# Designing a minibinder against an acyl-CoA thioesterase

The target is an acyl-CoA thioesterase from Alphaproteobacteria.

Target sequence: MLTNTRVIRVQWGDCDPAGIVFYPRYFEWFDACSILLFEKATGMTKIRMLEKYHGAGLALLEARATFKVASQYGDDIEIETRVSEFRRSSFFMHHRVMKGDVLALEGFETRVWTTRDANDNNRMRSAPIPPEVRAGFDRA

Starting binder: GKVSISIRSSSSSDNSLTIYQRRELDEDGYLTDSSTVEITLSKSASSSIDFSRERVERWAEYFEERGYEPVEDSLEDVFAN

Backbone model:
Amino acid sequence: MLTNTRVIRVQWGDCDPAGIVFYPRYFEWFDACSILLFEKATGMTKIRMLEKYHGAGLALLEARATFKVASQYGDDIEIETRVSEFRRSSFFMHHRVMKGDVLALEGFETRVWTTRDANDNNRMRSAPIPPEVRAGFDRA
Amino acid sequence: GKVSISIRSSSSSDNSLTIYQRRELDEDGYLTDSSTVEITLSKSASSSIDFSRERVERWAEYFEERGYEPVEDSLEDVFAN
């Protein structure tokens, strides 16, 4: 199963005044990690992937996280990311946030491949995941 | 978009905080402007996580700054007792 692991040193800007990671920040990290995984799967940047396959984005429909252990300023955390399931247009992300050997937090996202509407560039529409993008996850 | 806060009781030994973000597709598959954030606290006896009211309020404020409107605040019910 294809995974990507991102190491983050927690910075003050990530934290509340007590030095504890401001929990909505994890969702920003998950968004970046999901993109990095797709870049790993396809061997190209997100921008090039979207251009090549005529996509508008990997739109977030739902995100949730289960918090177990707090992280604080100066911690090194590792975020391991995978796609747990592919559907026709949608796919589910699973993120594991590790602090050493301790599972600190699990994140879950539902995302959808989108294209821009032909008549209104401000509208995005769900569309089937391109077979070439999906195939990138099978080579792992 | 909307932000709401709720608590869910749990018999599990795990303690957790769940933050949901949702954005919807309409019946034709288009992304809508209708999005919500739901913050759910699951309490258990074994947690090392500190769920202060002040922290939870700051999480709601974060989303309000991003254009989410608060739903009827049940925060008093969440931290009552």

All structures and effects on binding described here are computed by a model rather than measured.

## The binder's second strand and second helix

What happens when the starting binder, our first template, takes L17R, L31I and W59V together? Predicted affinity falls, and the model cannot place the binder with confidence. In the template, L17 lies against target Y23 and F67, L31 against target A59 and M124, and W59 against target F22, Y23 and P24. Three hydrophobic contacts change at once, so none can be singled out.

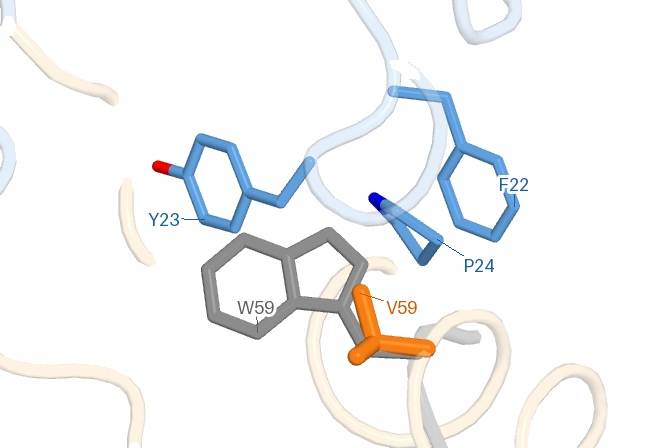
W59V beside target F22, Y23 and P24, with the old side chain gray, the new one orange and target residues blue. Throughout, dashed lines are the polar contacts of just the one model drawn; the description keeps to bonds found in a majority of the models.

How do R23F, L25F and Y62D fare? They score below the template, with no reliable bound structure. Binder R23 and L25 originally touch target L61, while the helix residue Y62 covers target F22 and P24 and hydrogen-bonds to E28. Aspartate there would remove the ring and bring like charges together, one plausible cause.

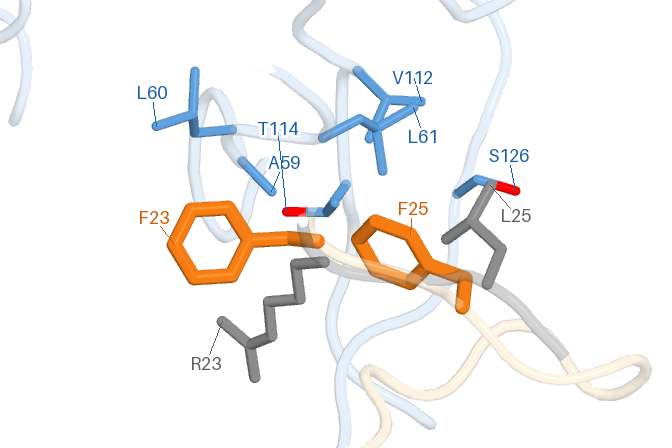
R23F and L25F near target A59, L60 and L61.

Do S16T, G29E and R55L make a difference? Predicted affinity is about the same. Binder T16 settles against target T66 and E29 adds a hydrogen bond to target S126, but L55 gives up arginine's salt bridge to target D16 and its contact with I20. Gains and losses may cancel.

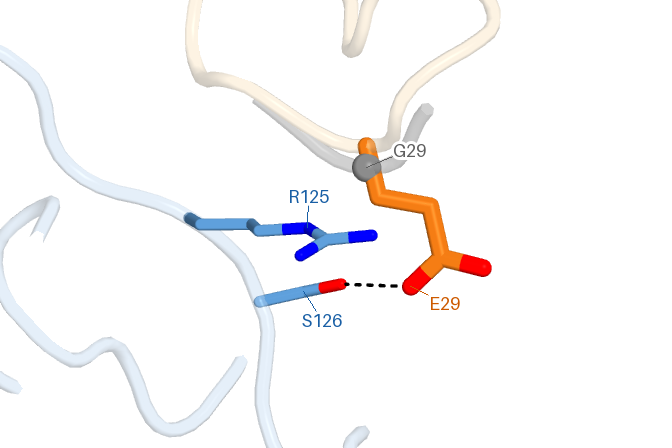
G29E with target R125 and S126.

And S16H alone? It scores level with the template. Histidine rests on target T66, which serine only grazes, so this extra contact seems to count for little.

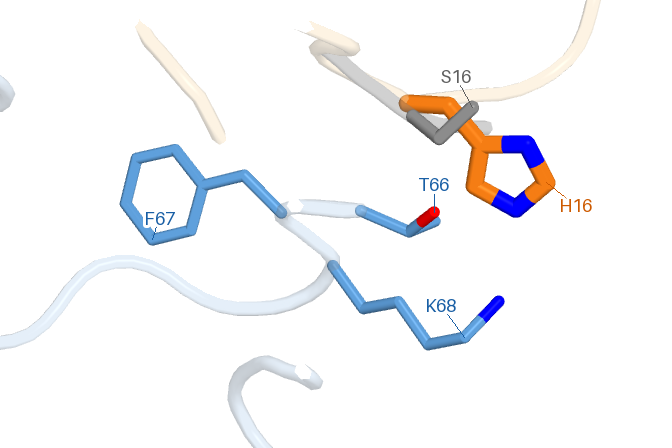
S16H beside target T66, F67 and K68.

What does a step combining Q21H, R58Y and W59S do? It is expected to reduce affinity, and the binder's placement becomes uncertain. In the template, Q21 touches target F27 and A63, and R58 touches target P17. A small, polar serine could hardly replace W59 on the target's F22–P24 patch, though the other substitutions may contribute.

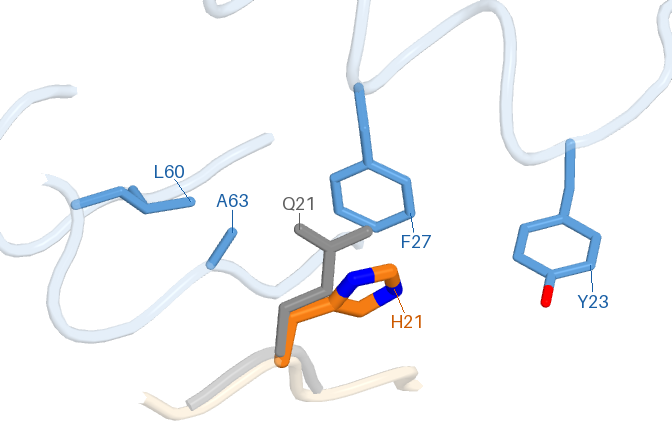
Q21H among target Y23, F27, L60 and A63.

What about N15V, D28A and R66A? The predicted effect is negative, again without a dependable pose. Binder N15 only brushes the target, and D28 hydrogen-bonds to target R125 through backbone. Alanine at 66 cannot keep the salt bridge to target E28, but that loss is not established as the cause.

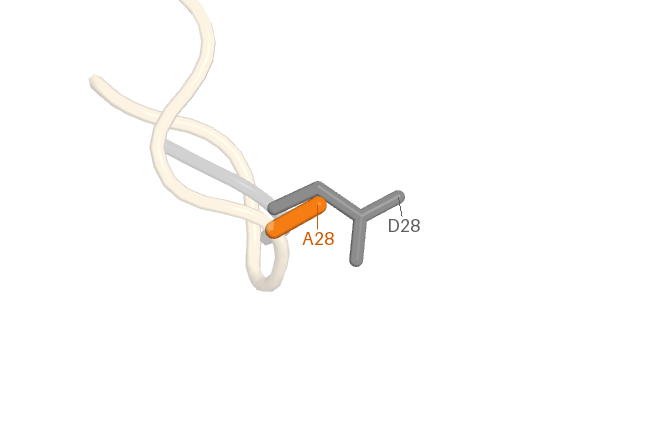
D28A, with no target residue close enough to draw.

## The middle of the strand and the helix face

What does Q21Y do by itself, midway along the binder's second strand? Predicted affinity rises, and this design becomes the template. Tyrosine keeps the backbone hydrogen bond to target A63 but trades contact with F27 for L60, L61 and E62. Elsewhere, binder T18 gains a hydrogen bond to target T66, I19 reaches target P24 and L31 reaches target T114, while R66 loses its salt bridge. The broad ring probably seats the two strands together more snugly.

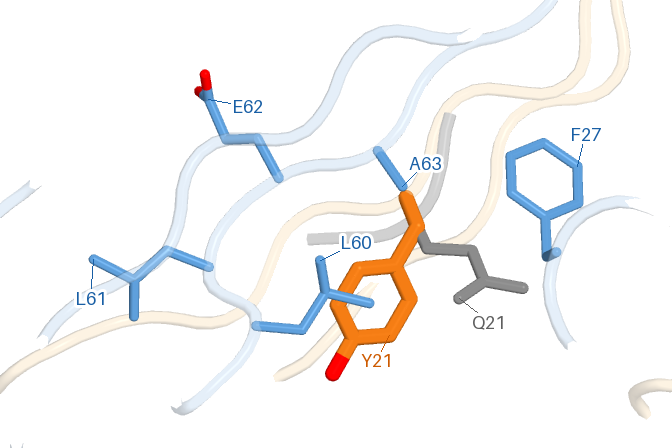
Q21Y with target F27, L60, L61, E62 and A63.

What if the same position changes again, through Y21E? Predicted affinity is lower. The backbone bond to target A63 survives, but the ring's packing disappears, along with the T18 hydrogen bond and a salt bridge from binder D26 to target R123. Binder D14 regains a bridge to target K68, evidently too little. A carboxylate likely suits the neighborhood of target L60 and E62 poorly.

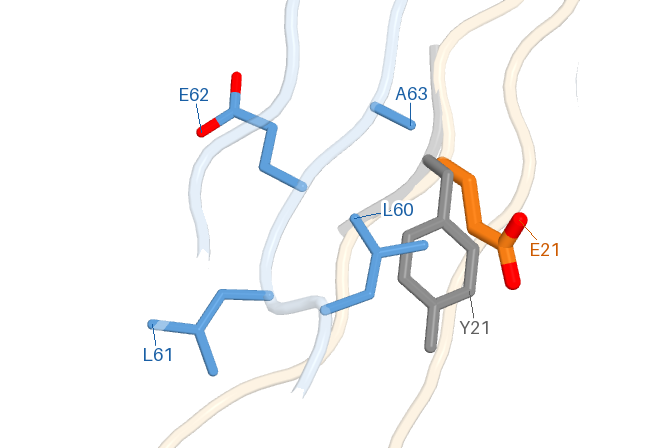
Y21E beside target L60, L61, E62 and A63.

Where do K43E, W59I and E69N lead? The design scores above the template and replaces it. Binder I59 covers target F22, Y23 and P24 just as tryptophan does, so the patch does not seem to require an aromatic partner. E43 has no lasting target contact, and N69 grazes target L60. Salt bridges from binder D14 and R66 return, while L17 loses target F67 and I19 loses target P24. The credit cannot be divided among the substitutions.

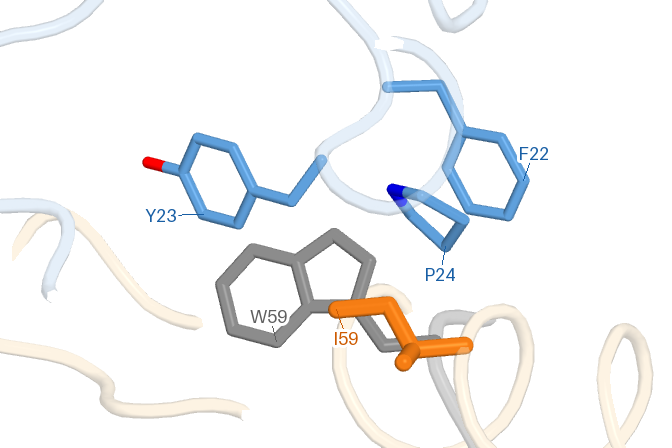
W59I against target F22, Y23 and P24.

## The strand and surrounding loops

How does the binder respond to I19V, L25T and F51L? Its predicted affinity falls. V19 retains isoleucine's contacts with target F27, A65 and F67, but T25 scarcely reaches target L61 and L51 no longer holds against target Y23. Binder L31 also loses target A59. Despite some new packing along the strand, the smaller loop side chains may leave hydrophobic surface uncovered.

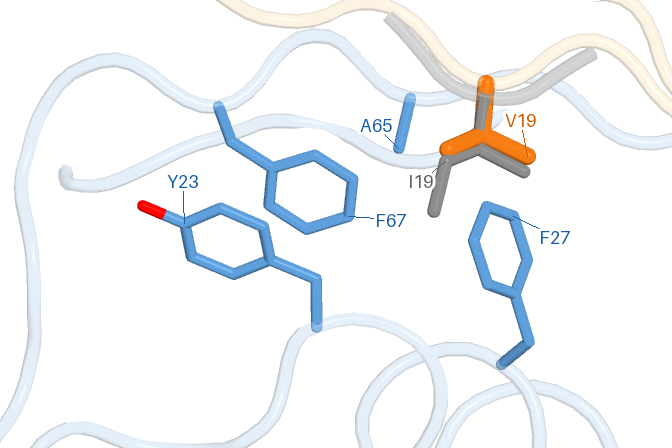
I19V with target Y23, F27, A65 and F67.

Do the loop substitutions D28M, N69G and V71E matter? The predicted effect is neutral. Binder M28 keeps the hydrogen bond to target R125, as suits a bond made by backbone. Position 71 loses target D31, position 69 its faint touch on target L60, and R66 its salt bridge, suggesting that these contacts are dispensable.

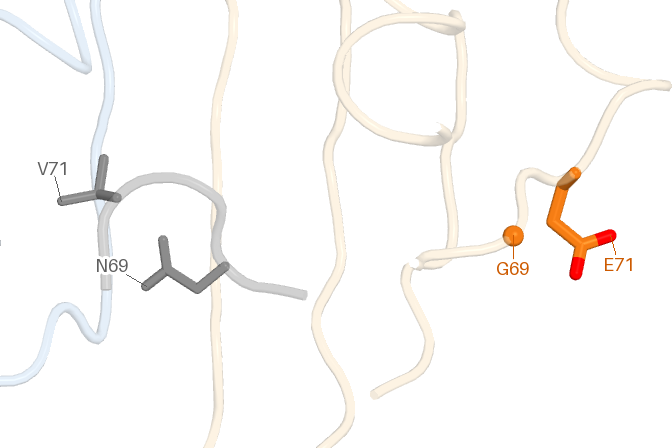
V71E and N69G, with the old binder laid onto the new pose and no target residue close enough to draw.

What comes of D50A, in the loop before the second helix? Predicted affinity holds steady. Either side chain only skims target Y23. Binder Y68 and P70 pick up target F27 and D31, while R58 loses target F22 and R66 loses target E28, an apparently even exchange.

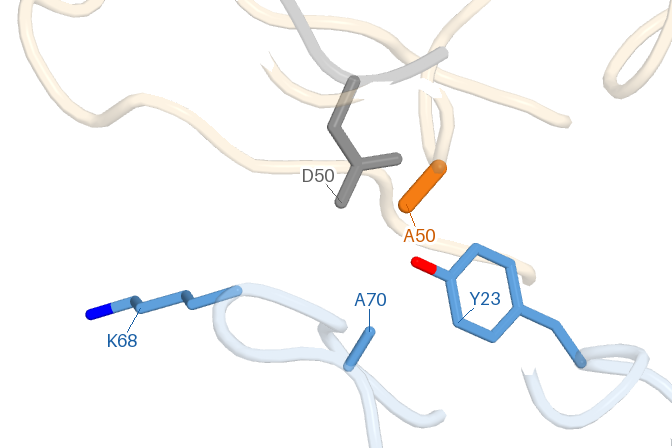
D50A near target Y23, K68 and A70.

And L17N with T18S and N69L? This step is expected to reduce affinity. Binder N17 keeps its backbone bond to target F67 but loses Y23, and S18 touches target T66 without threonine's hydrogen bond or its contact with R64. L69 gains target F27, yet binder D14, G29 and R58 each lose an interaction. Poorer packing at the start of the strand is a reasonable explanation.

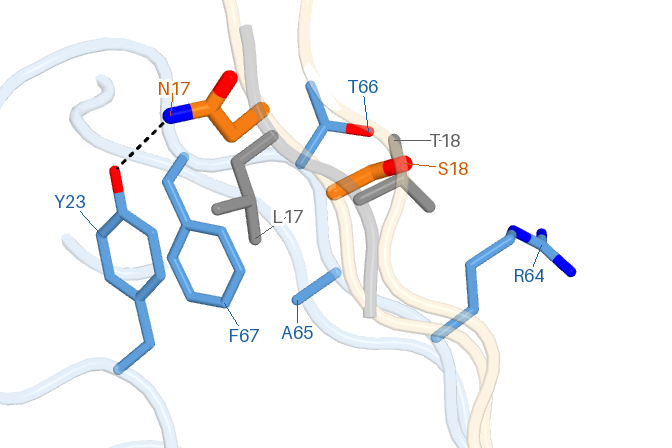
L17N and T18S along target R64, A65, T66 and F67, with Y23 nearby.

## The strand's two faces and the binder's periphery

What is the effect of S16T, L17M and F63Y? Predicted affinity is higher, and all three enter the template. Binder T16 adds target T66 to its contact with K68, flexible M17 spans target Y23 and F67, and Y63 stays on target P24. Binder D50 gains a backbone hydrogen bond to target Y23 and R55 packs against target I20, while D14 loses its salt bridge. Methionine's reach may help, but no variant isolates it.

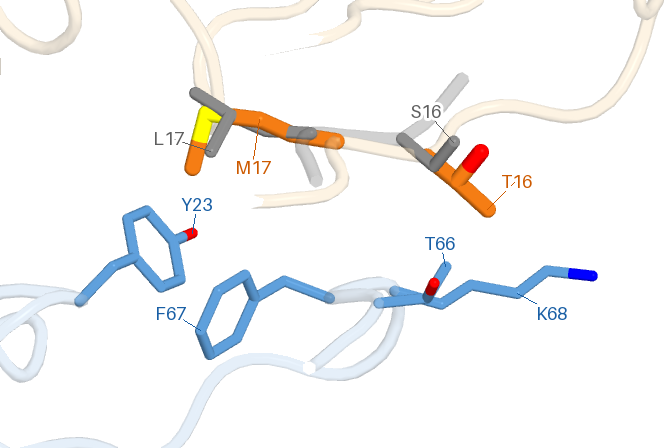
L17M and S16T with target Y23, T66, F67 and K68.

How do D14E, Y20T and S35L compare? They score far below the template. Binder T20 still touches target E62 but loses tyrosine's hydrogen bond to it and the packing against R64. M17 slips off target F67, and D50 loses its bond to target Y23. L35 stays clear of the target, and new salt bridges from binder E14 to target K68 and binder R22 to target E62 do not compensate. Loss of the ring is the likeliest cause, though it is not tested alone.

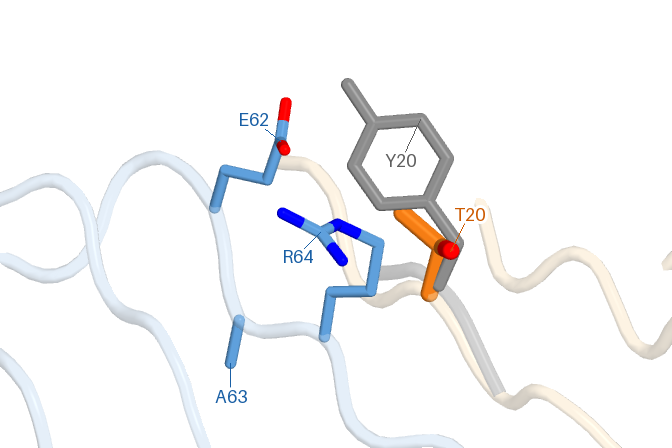
Y20T opposite target E62, A63 and R64.

Does A80P, in the binder's third helix, change anything? Predicted affinity is essentially unchanged. Neither residue makes steady contact with the target, and a proline so near the chain's end probably disturbs little.

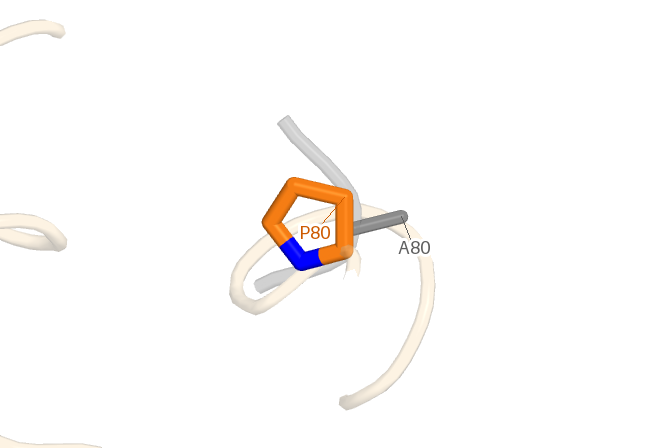
A80P, with no target residue near enough to show.

What follows from S9P, Y21M and Y63F? The predicted effect is negative. Binder M21 keeps the backbone bond to target A63 but lies against F27 instead of L60, much as the original glutamine does. F63 still meets target P24, and P9 makes no steady contact. This fits a preference for tyrosine at 21, although proline could also strain the binder's first strand.

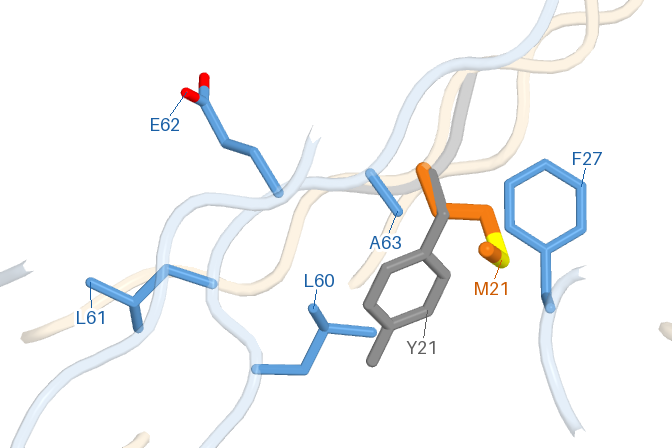
Y21M among target F27, L60, L61, E62 and A63.

## The interface as a whole

The best design carries S16T, L17M, Q21Y, K43E, W59I, F63Y and E69N. It scores far above the starting binder, with a confidently modelled interface.

Final sequence: GKVSISIRSSSSSDNTMTIYYRRELDEDGYLTDSSTVEITLSESASSSIDFSRERVERIAEYYEERGYNPVEDSLEDVFAN

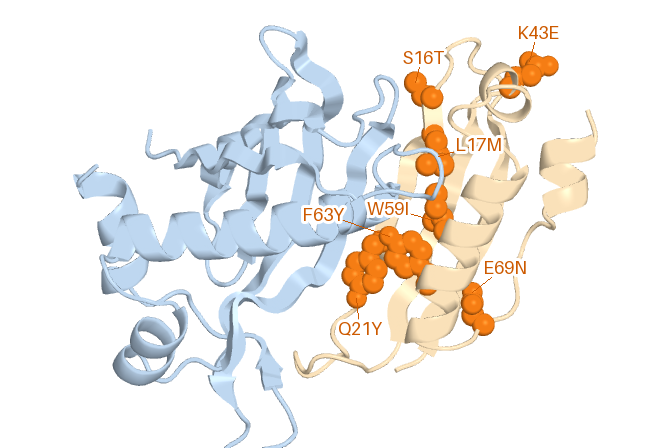
The final complex, with the target pale blue, the binder pale orange and side chains that differ from the start as orange spheres.

The predictions favor a binder strand whose positions 17, 19, 21 and 23 pair through backbone with target F67, A65, A63 and L61. Tyrosine at binder 21, against target L60, is the best-supported choice because it is tested alone. Combined substitutions suggest keeping hydrophobic side chains at 17 and 19 for the target's Y23, F27 and F67, threonine at 18 for target T66, and tyrosine at 20 for target E62 and R64.

Around the strand, the favored design keeps L25, L31 and F51 on hydrophobic target surface, with loop residues 28–31 following target R123–S126. Its helix covers target F22–P24 with I59, Y62 and Y63, and Y62 hydrogen-bonds to target E28.

The predictions disfavor glutamate at binder 21 and, less certainly, polar residues at 17 or 59, aspartate at 62, and smaller side chains at 20, 25 or 51. Peripheral salt bridges come and go without tracking predicted affinity, so they appear a poor trade for close packing.